Design review of a nanobody against a Mucoromycota ricin B lectin domain-containing protein

Target sequence: MMEQFPPNREFGIRLRDTNFVLDVNNSGTEPGTTIILWNARDEDNDNQKWICENKNIVRNKKTGLVLSVPGLTPNVQFDTQDVTGEENQRFEYYDYTISAQTNDNLVLGVAGTAVEGGRVSLIERNNDSKLQQWEII

Starting nanobody, numbered sequentially along the chain: EVQLLESGGGLVQPGGSLRLSCAASGRTDSIFAMAWFRQAPGKERELVSEILSTGSIFYADSVKGRFTISRDNSKNTLYLQMNSLKPEDTAVYYCNAYLDINNRLEPYWGQGTLVTVSS

The predicted pose of the binder on its target:
Amino acid sequence: MMEQFPPNREFGIRLRDTNFVLDVNNSGTEPGTTIILWNARDEDNDNQKWICENKNIVRNKKTGLVLSVPGLTPNVQFDTQDVTGEENQRFEYYDYTISAQTNDNLVLGVAGTAVEGGRVSLIERNNDSKLQQWEII
Amino acid sequence: EVQLLESGGGLVQPGGSLRLSCAASGRTDSIFAMAWFRQAPGKERELVSEILSTGSIFYADSVKGRFTISRDNSKNTLYLQMNSLKPEDTAVYYCNAYLDINNRLEPYWGQGTLVTVSS
Repeated sequence: MMEQFPPNREFGIRLRDTNFVLDVNNSGTEPGTTIILWNARDEDNDNQKWICENKNIVRNKKTGLVLSVPGLTPNVQFDTQDVTGEENQRFEYYDYTISAQTNDNLVLGVAGTAVEGGRVSLIERNNDSKLQQWEII
Repeated sequence: EVQLLESGGGLVQPGGSLRLSCAASGRTDSIFAMAWFRQAPGKERELVSEILSTGSIFYADSVKGRFTISRDNSKNTLYLQMNSLKPEDTAVYYCNAYLDINNRLEPYWGQGTLVTVSS
């Protein structure tokens, strides 16, 4: 099935069956600002909105930085960085899963308990885990 | 490459209906997403509705419940059924398609069709 990030609109990224969305911590504009889970807000929420560029680059609406990991290895944590277009910034959405473009066994997820303010990491794919299942809203 | 040709625009009174069509030709099997945009005089072009190749549909808040996007894959035609039209719906409506070519998304646009809602 083809990649499903919508090319024509901004969107939220919500952990399935929760009210938690990906959020740029304190709307920080510096490269390296962390991405956390936070309750979805109805207003003043541009740091919880993302724009997909060219299928697989995911840019934060508020800060202009992109979804990034320091490397394509298990248990590294996501942050936001200036765009480089390299593999550590290229992700695909398919069947509730956000995976690295070049290794679909490395996916966006929660490496423990989903809590407000908790970090998100690149983890090994487990199709039975709700902690790796995301809805595009 | 794909060519997109809109039709169905016109003058209609408030509360009326129109159905827009966008006929796609060329490399239609590479279409990743199709959408309707509109641009009112003096305003920026805005997304009205989008349908992904998977069938997922999005509507802008201003048109939810009044407009319906659909696609007939056998005719390679995108539709926008516009009901309960308001003067603020007056705009040039553009068909958009993104094609997946060599693992890159490339946008294509139609020429537009004018919709005027006026008493």

All structures and binding effects described here were computed, not measured.

Step 1 changed the binder's Arg104, in CDR3, to Gly, and predicted binding stayed about the same. Arginine had rested against target Asn54, which glycine only grazed, and binder Asn103 lost its hydrogen bond to target Lys55. Neither contact appeared essential. The starting design remained the reference, the best so far.

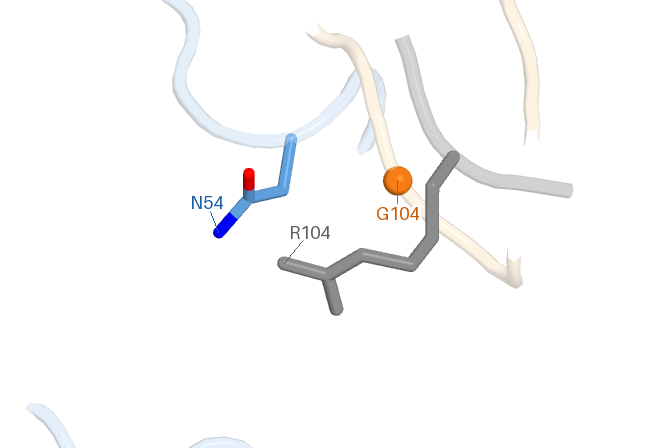
Arg104 to Gly beside target Asn54, with the old side chain in gray, the new in orange and target residues in blue. In every panel, a dashed line is a polar contact in that particular model; a bond that most other predictions lack is treated as absent in the text.

Step 2 swapped Leu52, in the binder's CDR2, to Val. Modelled with the target, this variant was seemingly a weaker binder and was dropped. Leucine had lain against target Pro6, and the shorter valine may have covered that ring less well, though the variant could not be placed reliably.

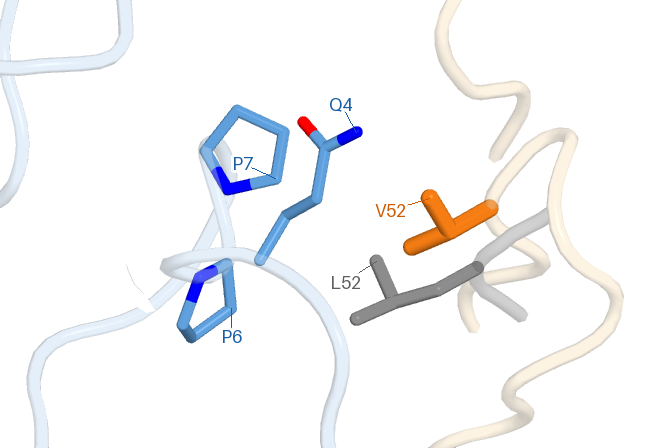
Leu52 to Val, with target Gln4, Pro6 and Pro7.

Step 3 changed the binder's Thr54, also in CDR2, to Asp. The variant was predicted to engage the target more strongly and became the reference. Threonine had touched target Met1 and Gln4, whereas aspartate lay against target Glu3 and hydrogen-bonded to its backbone. Binder Leu52 also gained contact with target Gln4, and binder Ser56 bonded to the backbone of target Met1. This firmer hold on the target's N-terminus probably outweighed the repulsion between the two neighboring acids.

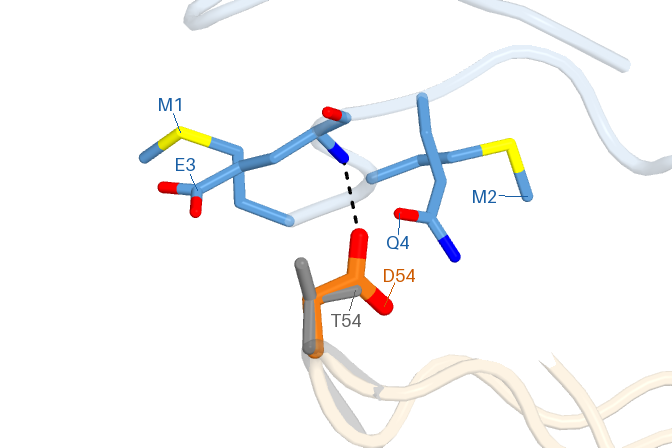
Thr54 to Asp, with target Met1, Met2, Glu3 and Gln4.

Step 4 combined Leu52 to Gln with Asn103 to Gln in the binder. The pair was expected to bind far more weakly than the reference and was discarded. Leucine had sat against target Met2, Gln4 and Pro6, and the CDR3 asparagine had hydrogen-bonded to target Lys55. A polar amide may have suited leucine's largely nonpolar site poorly, but no trustworthy complex emerged, and the two effects could not be separated.

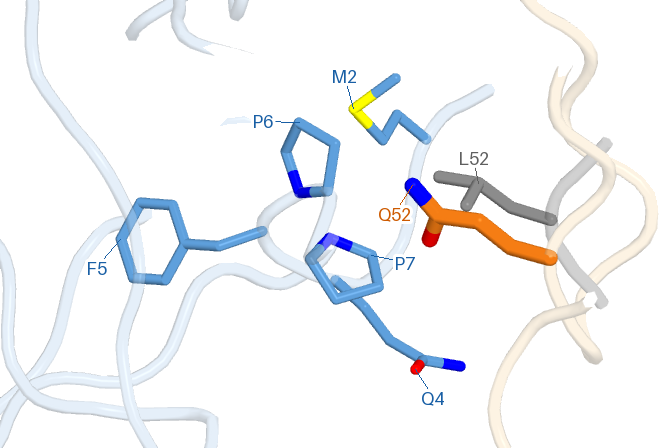
Leu52 to Gln, with target Met2, Gln4, Phe5, Pro6 and Pro7.

Step 5 changed the binder's Leu52 to Ile and Asn103 to His. Predicted binding fell far below the reference, which stood. The modelled arrangement was again uncertain. Isoleucine, though equally greasy, branches nearer the backbone and may have fitted differently against target Met2, Gln4 and Pro6, or histidine may have been awkward beside target Lys55.

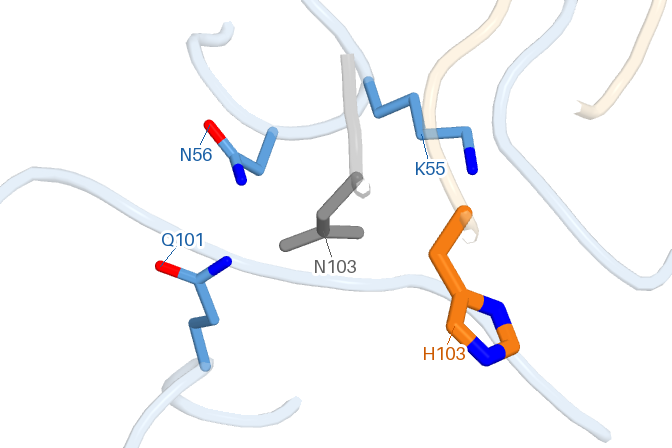
Asn103 to His, with target Lys55, Asn56 and Gln101.

Step 6 swapped the binder's Leu52 to Gly alone. The modelled variant appeared to be a far weaker binder and was not kept. No dependable structure resulted, but glycine has no side chain to offer target Met2, Gln4 and Pro6, and it loosens the backbone. The result suggested that leucine's bulk was an important support.

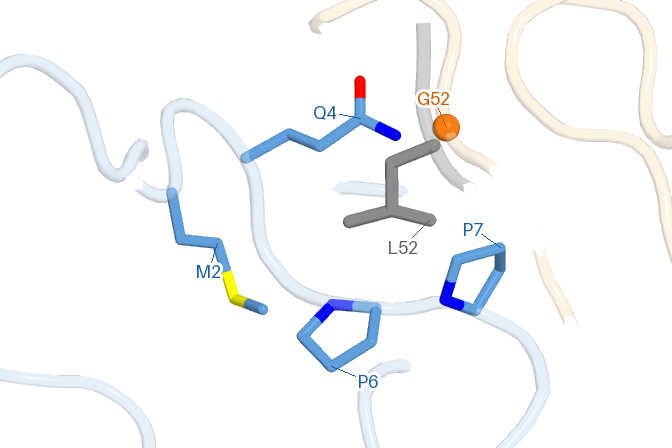
Leu52 to Gly, with target Met2, Gln4, Pro6 and Pro7.

Step 7 made two swaps in the binder's CDR3, Tyr98 to Ser and Asn103 to Val. The variant was computed to engage the target far less strongly and was set aside. Serine lacks the ring that had covered target Pro7 and Asn8, and valine's side chain cannot hydrogen-bond to target Lys55. Either loss could have mattered, and the predicted complex was too uncertain to say more.

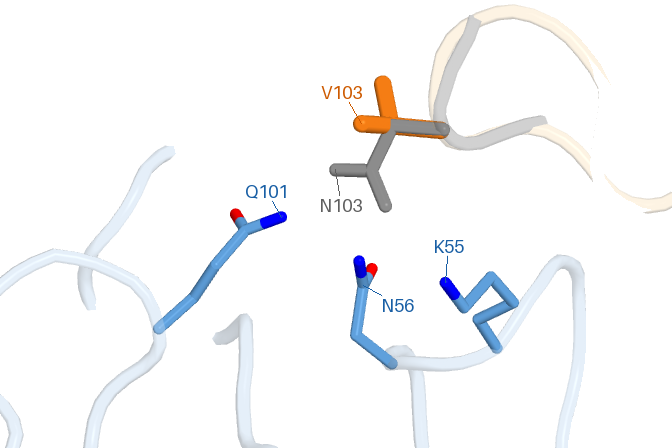
Asn103 to Val, with the variant laid onto the earlier design's pose near target Lys55, Asn56 and Gln101.

Step 8 changed the binder's Asn103 to Asp, with binding expected to be roughly on par with the reference, so asparagine stayed. The hydrogen bond to target Lys55 became a salt bridge, and binder Leu52 picked up contact with target Pro7. Binder Asp100 already paired with that lysine, so a second acid may have added too little to repay the cost of shedding its water.

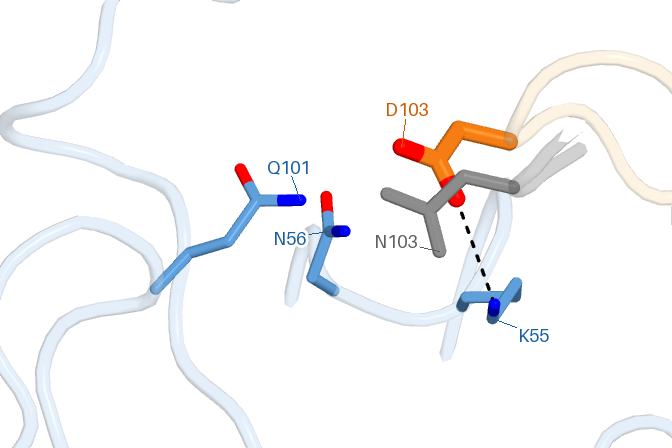
Asn103 to Asp, with target Lys55, Asn56 and Gln101.

Step 9 swapped the binder's Phe32 to Val in CDR1 and Leu105 to Trp in CDR3. Together they made predicted binding far stronger, and both entered the reference. Phenylalanine had touched target Gln4, Pro7 and Lys55, while valine instead bonded through its backbone to Gln4. Leucine had contacted target Asn54 and Lys55, with a backbone hydrogen bond to Asn54. Tryptophan gave up Asn54 and spread across target Phe5, Pro7, Cys52 and Lys55.

The broad indole plausibly suited this largely nonpolar patch, and the smaller valine may have made room for it, although neither swap was tested alone. The gain came despite lost hydrogen bonds from binder Ser53 to target Gln4 and from binder Ser56 to the backbone of target Met1.

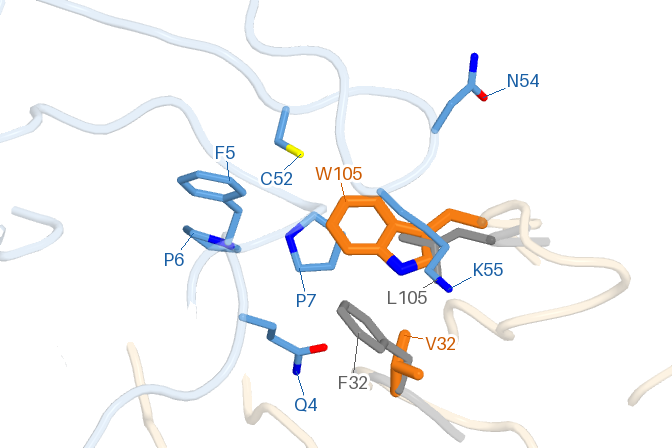
Leu105 to Trp and Phe32 to Val, with target Gln4 through Pro7, Cys52, Asn54 and Lys55.

Step 10 changed the binder's Asp54 to Asn and returned Trp105 to Leu. In the model this was seemingly a far weaker binder, so the reference stood. Asparagine still touched target Glu3 and removed the repulsion, but lost the bond to its backbone. Leucine recovered its contacts with target Asn54 while giving up Phe5, Pro7 and Cys52. Binder Val32 traded its hydrogen bond to target Gln4 for simple contact, and binder Ser53 bonded to the backbone of target Met2. The outcome was consistent with a role for both aspartate and tryptophan, without establishing either's share.

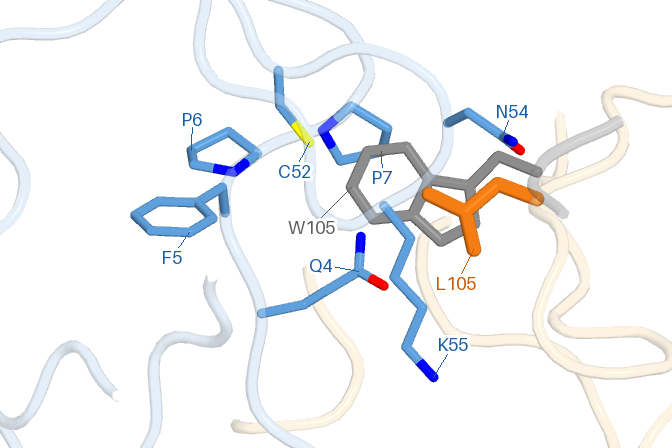
Trp105 to Leu, with target Gln4 through Pro7, Cys52, Asn54 and Lys55.

Step 11 paired Phe58 to Met, in the binder's CDR2, with Tyr98 to Phe. The variant was predicted to engage the target far less strongly and was dropped. Methionine still met target Arg9, and the new phenylalanine still covered target Pro7 and Asn8, so the contacts did not explain the loss. A flat ring against the arginine, or tyrosine's hydroxyl, may have mattered.

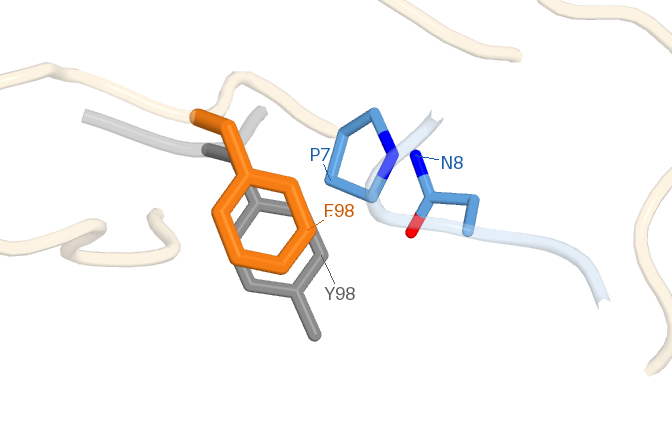
Tyr98 to Phe, with target Pro7 and Asn8.

Step 12 changed the binder's Ala33 to Trp in CDR1 and Ser53 to His in CDR2. Expected binding was far weaker than the reference's, and neither swap was kept. Alanine had sat against target Pro7, and serine had only brushed target Gln4. Both replacements were larger, making crowding a plausible cause, but no reliable structure was available to check this.

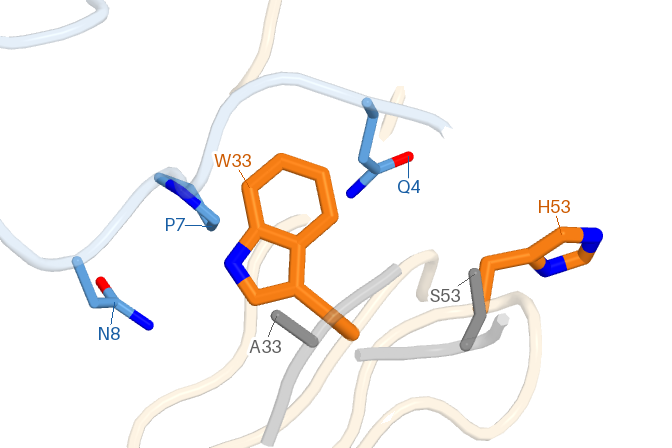
Ala33 to Trp and Ser53 to His, with target Gln4, Pro7 and Asn8.

Step 13 swapped the binder's Phe58 to Tyr and Arg104 to Phe. Predicted binding strengthened, and the variant became the reference. The partners were unchanged, target Arg9 for position 58 and target Asn54 for position 104, so the contacts gave no clear explanation. Tyrosine's electron-rich ring may have suited the arginine, or phenylalanine may have offered the asparagine a firmer surface.

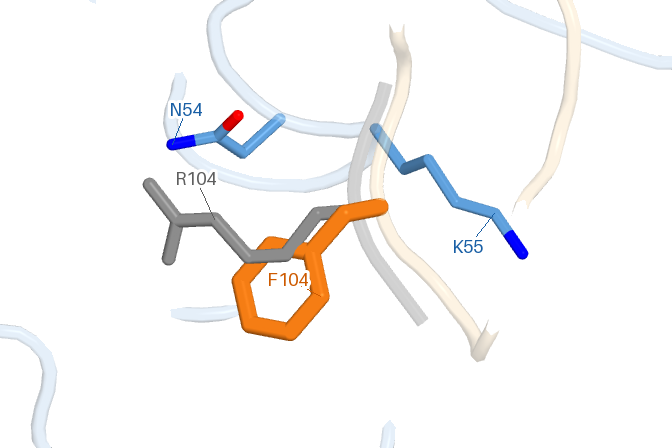
Arg104 to Phe, with target Asn54 and Lys55.

Step 14 changed the binder's Leu52 to Val and Ser53 to Gly. The modelled variant appeared to bind more weakly and was discarded. Valine kept leucine's contacts with target Met2 and Pro6 and added Gln4, while glycine grazed target Glu3 in place of Gln4. Binder Val32 and Ser56 gained contact with target Gln4 and Met2 respectively, and binder Trp105 hydrogen-bonded to Gln4. These additions did not account for the decline. A poorer valine fit would agree with step 2, though glycine's flexibility could also have contributed.

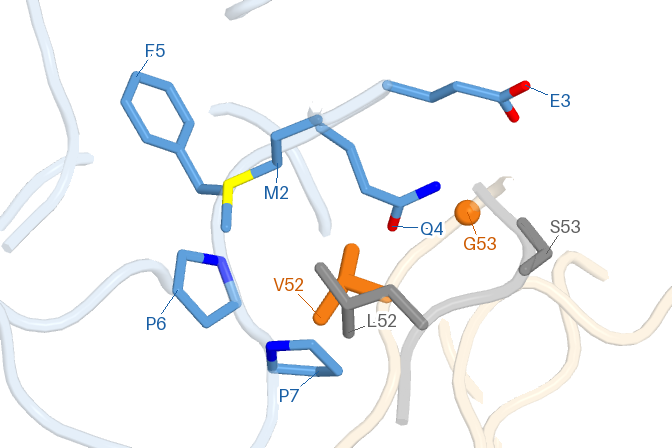
Leu52 to Val and Ser53 to Gly, with target Met2 through Pro7.

Step 15 swapped the binder's Glu50 to Lys and Tyr58 to Ile, both in CDR2. The variant was computed to engage the target far less strongly and was not adopted. Glutamate had hydrogen-bonded to both the backbone and side chain of target Asn8. Lysine's side chain cannot accept such bonds and would bring positive charge near target Arg9, where isoleucine also removed the aromatic ring. These explanations remained tentative because the complex could not be modelled with confidence.

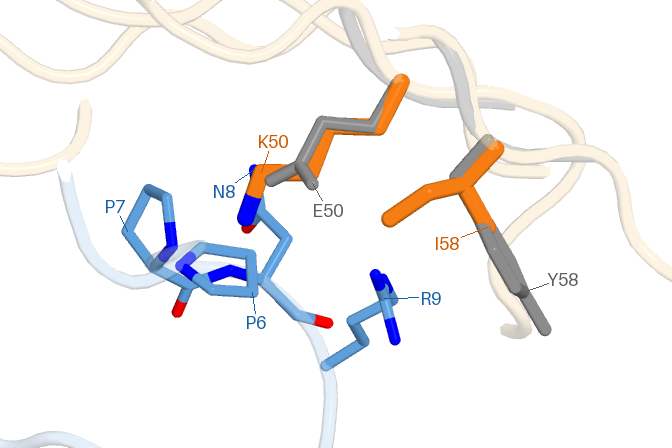
Glu50 to Lys and Tyr58 to Ile, with the variant laid onto the earlier design's pose near target Pro6, Pro7, Asn8 and Arg9.

The best design was the reference from step 13, carrying Phe32 to Val, Thr54 to Asp, Phe58 to Tyr, Arg104 to Phe and Leu105 to Trp. It was predicted to bind far more strongly than the start, through a confidently modelled interface.

Final sequence: EVQLLESGGGLVQPGGSLRLSCAASGRTDSIVAMAWFRQAPGKERELVSEILSDGSIYYADSVKGRFTISRDNSKNTLYLQMNSLKPEDTAVYYCNAYLDINNFWEPYWGQGTLVTVSS

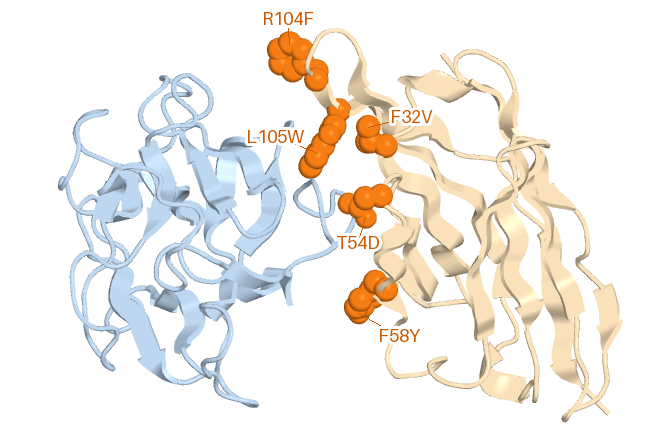
The whole final complex, with the target in pale blue, the binder in pale orange and side chains that differ from the start as orange spheres.

Overall, the predictions favored a binder that gripped the target's N-terminal stretch, Met2 to Arg9, together with the nearby Cys52, Asn54 and Lys55. Target Asn8 was held by hydrogen bonds from binder Glu50 and Asn96 and enclosed by binder Phe37, Leu47 and Tyr98. The target's prolines were best served by binder Leu52 at Pro6 and by the small Ala33, Tyr98 and the broad Trp105 at Pro7, with Val32 favored alongside that tryptophan. Binder Asp54 suited the backbone of target Glu3, an aromatic ring at binder position 58 suited target Arg9, and binder Asp100 supplied the charge partner for target Lys55. Binder position 104 was tolerant, and position 103 accepted Asn or Asp.

The predictions argued most directly against shrinking binder Leu52. With less certainty, since these swaps came in pairs, they also disfavored other replacements of Leu52 or Tyr98, added bulk at positions 33 and 53, positive charge at 50, loss of the ring at 58, and giving up Asp54 and Trp105.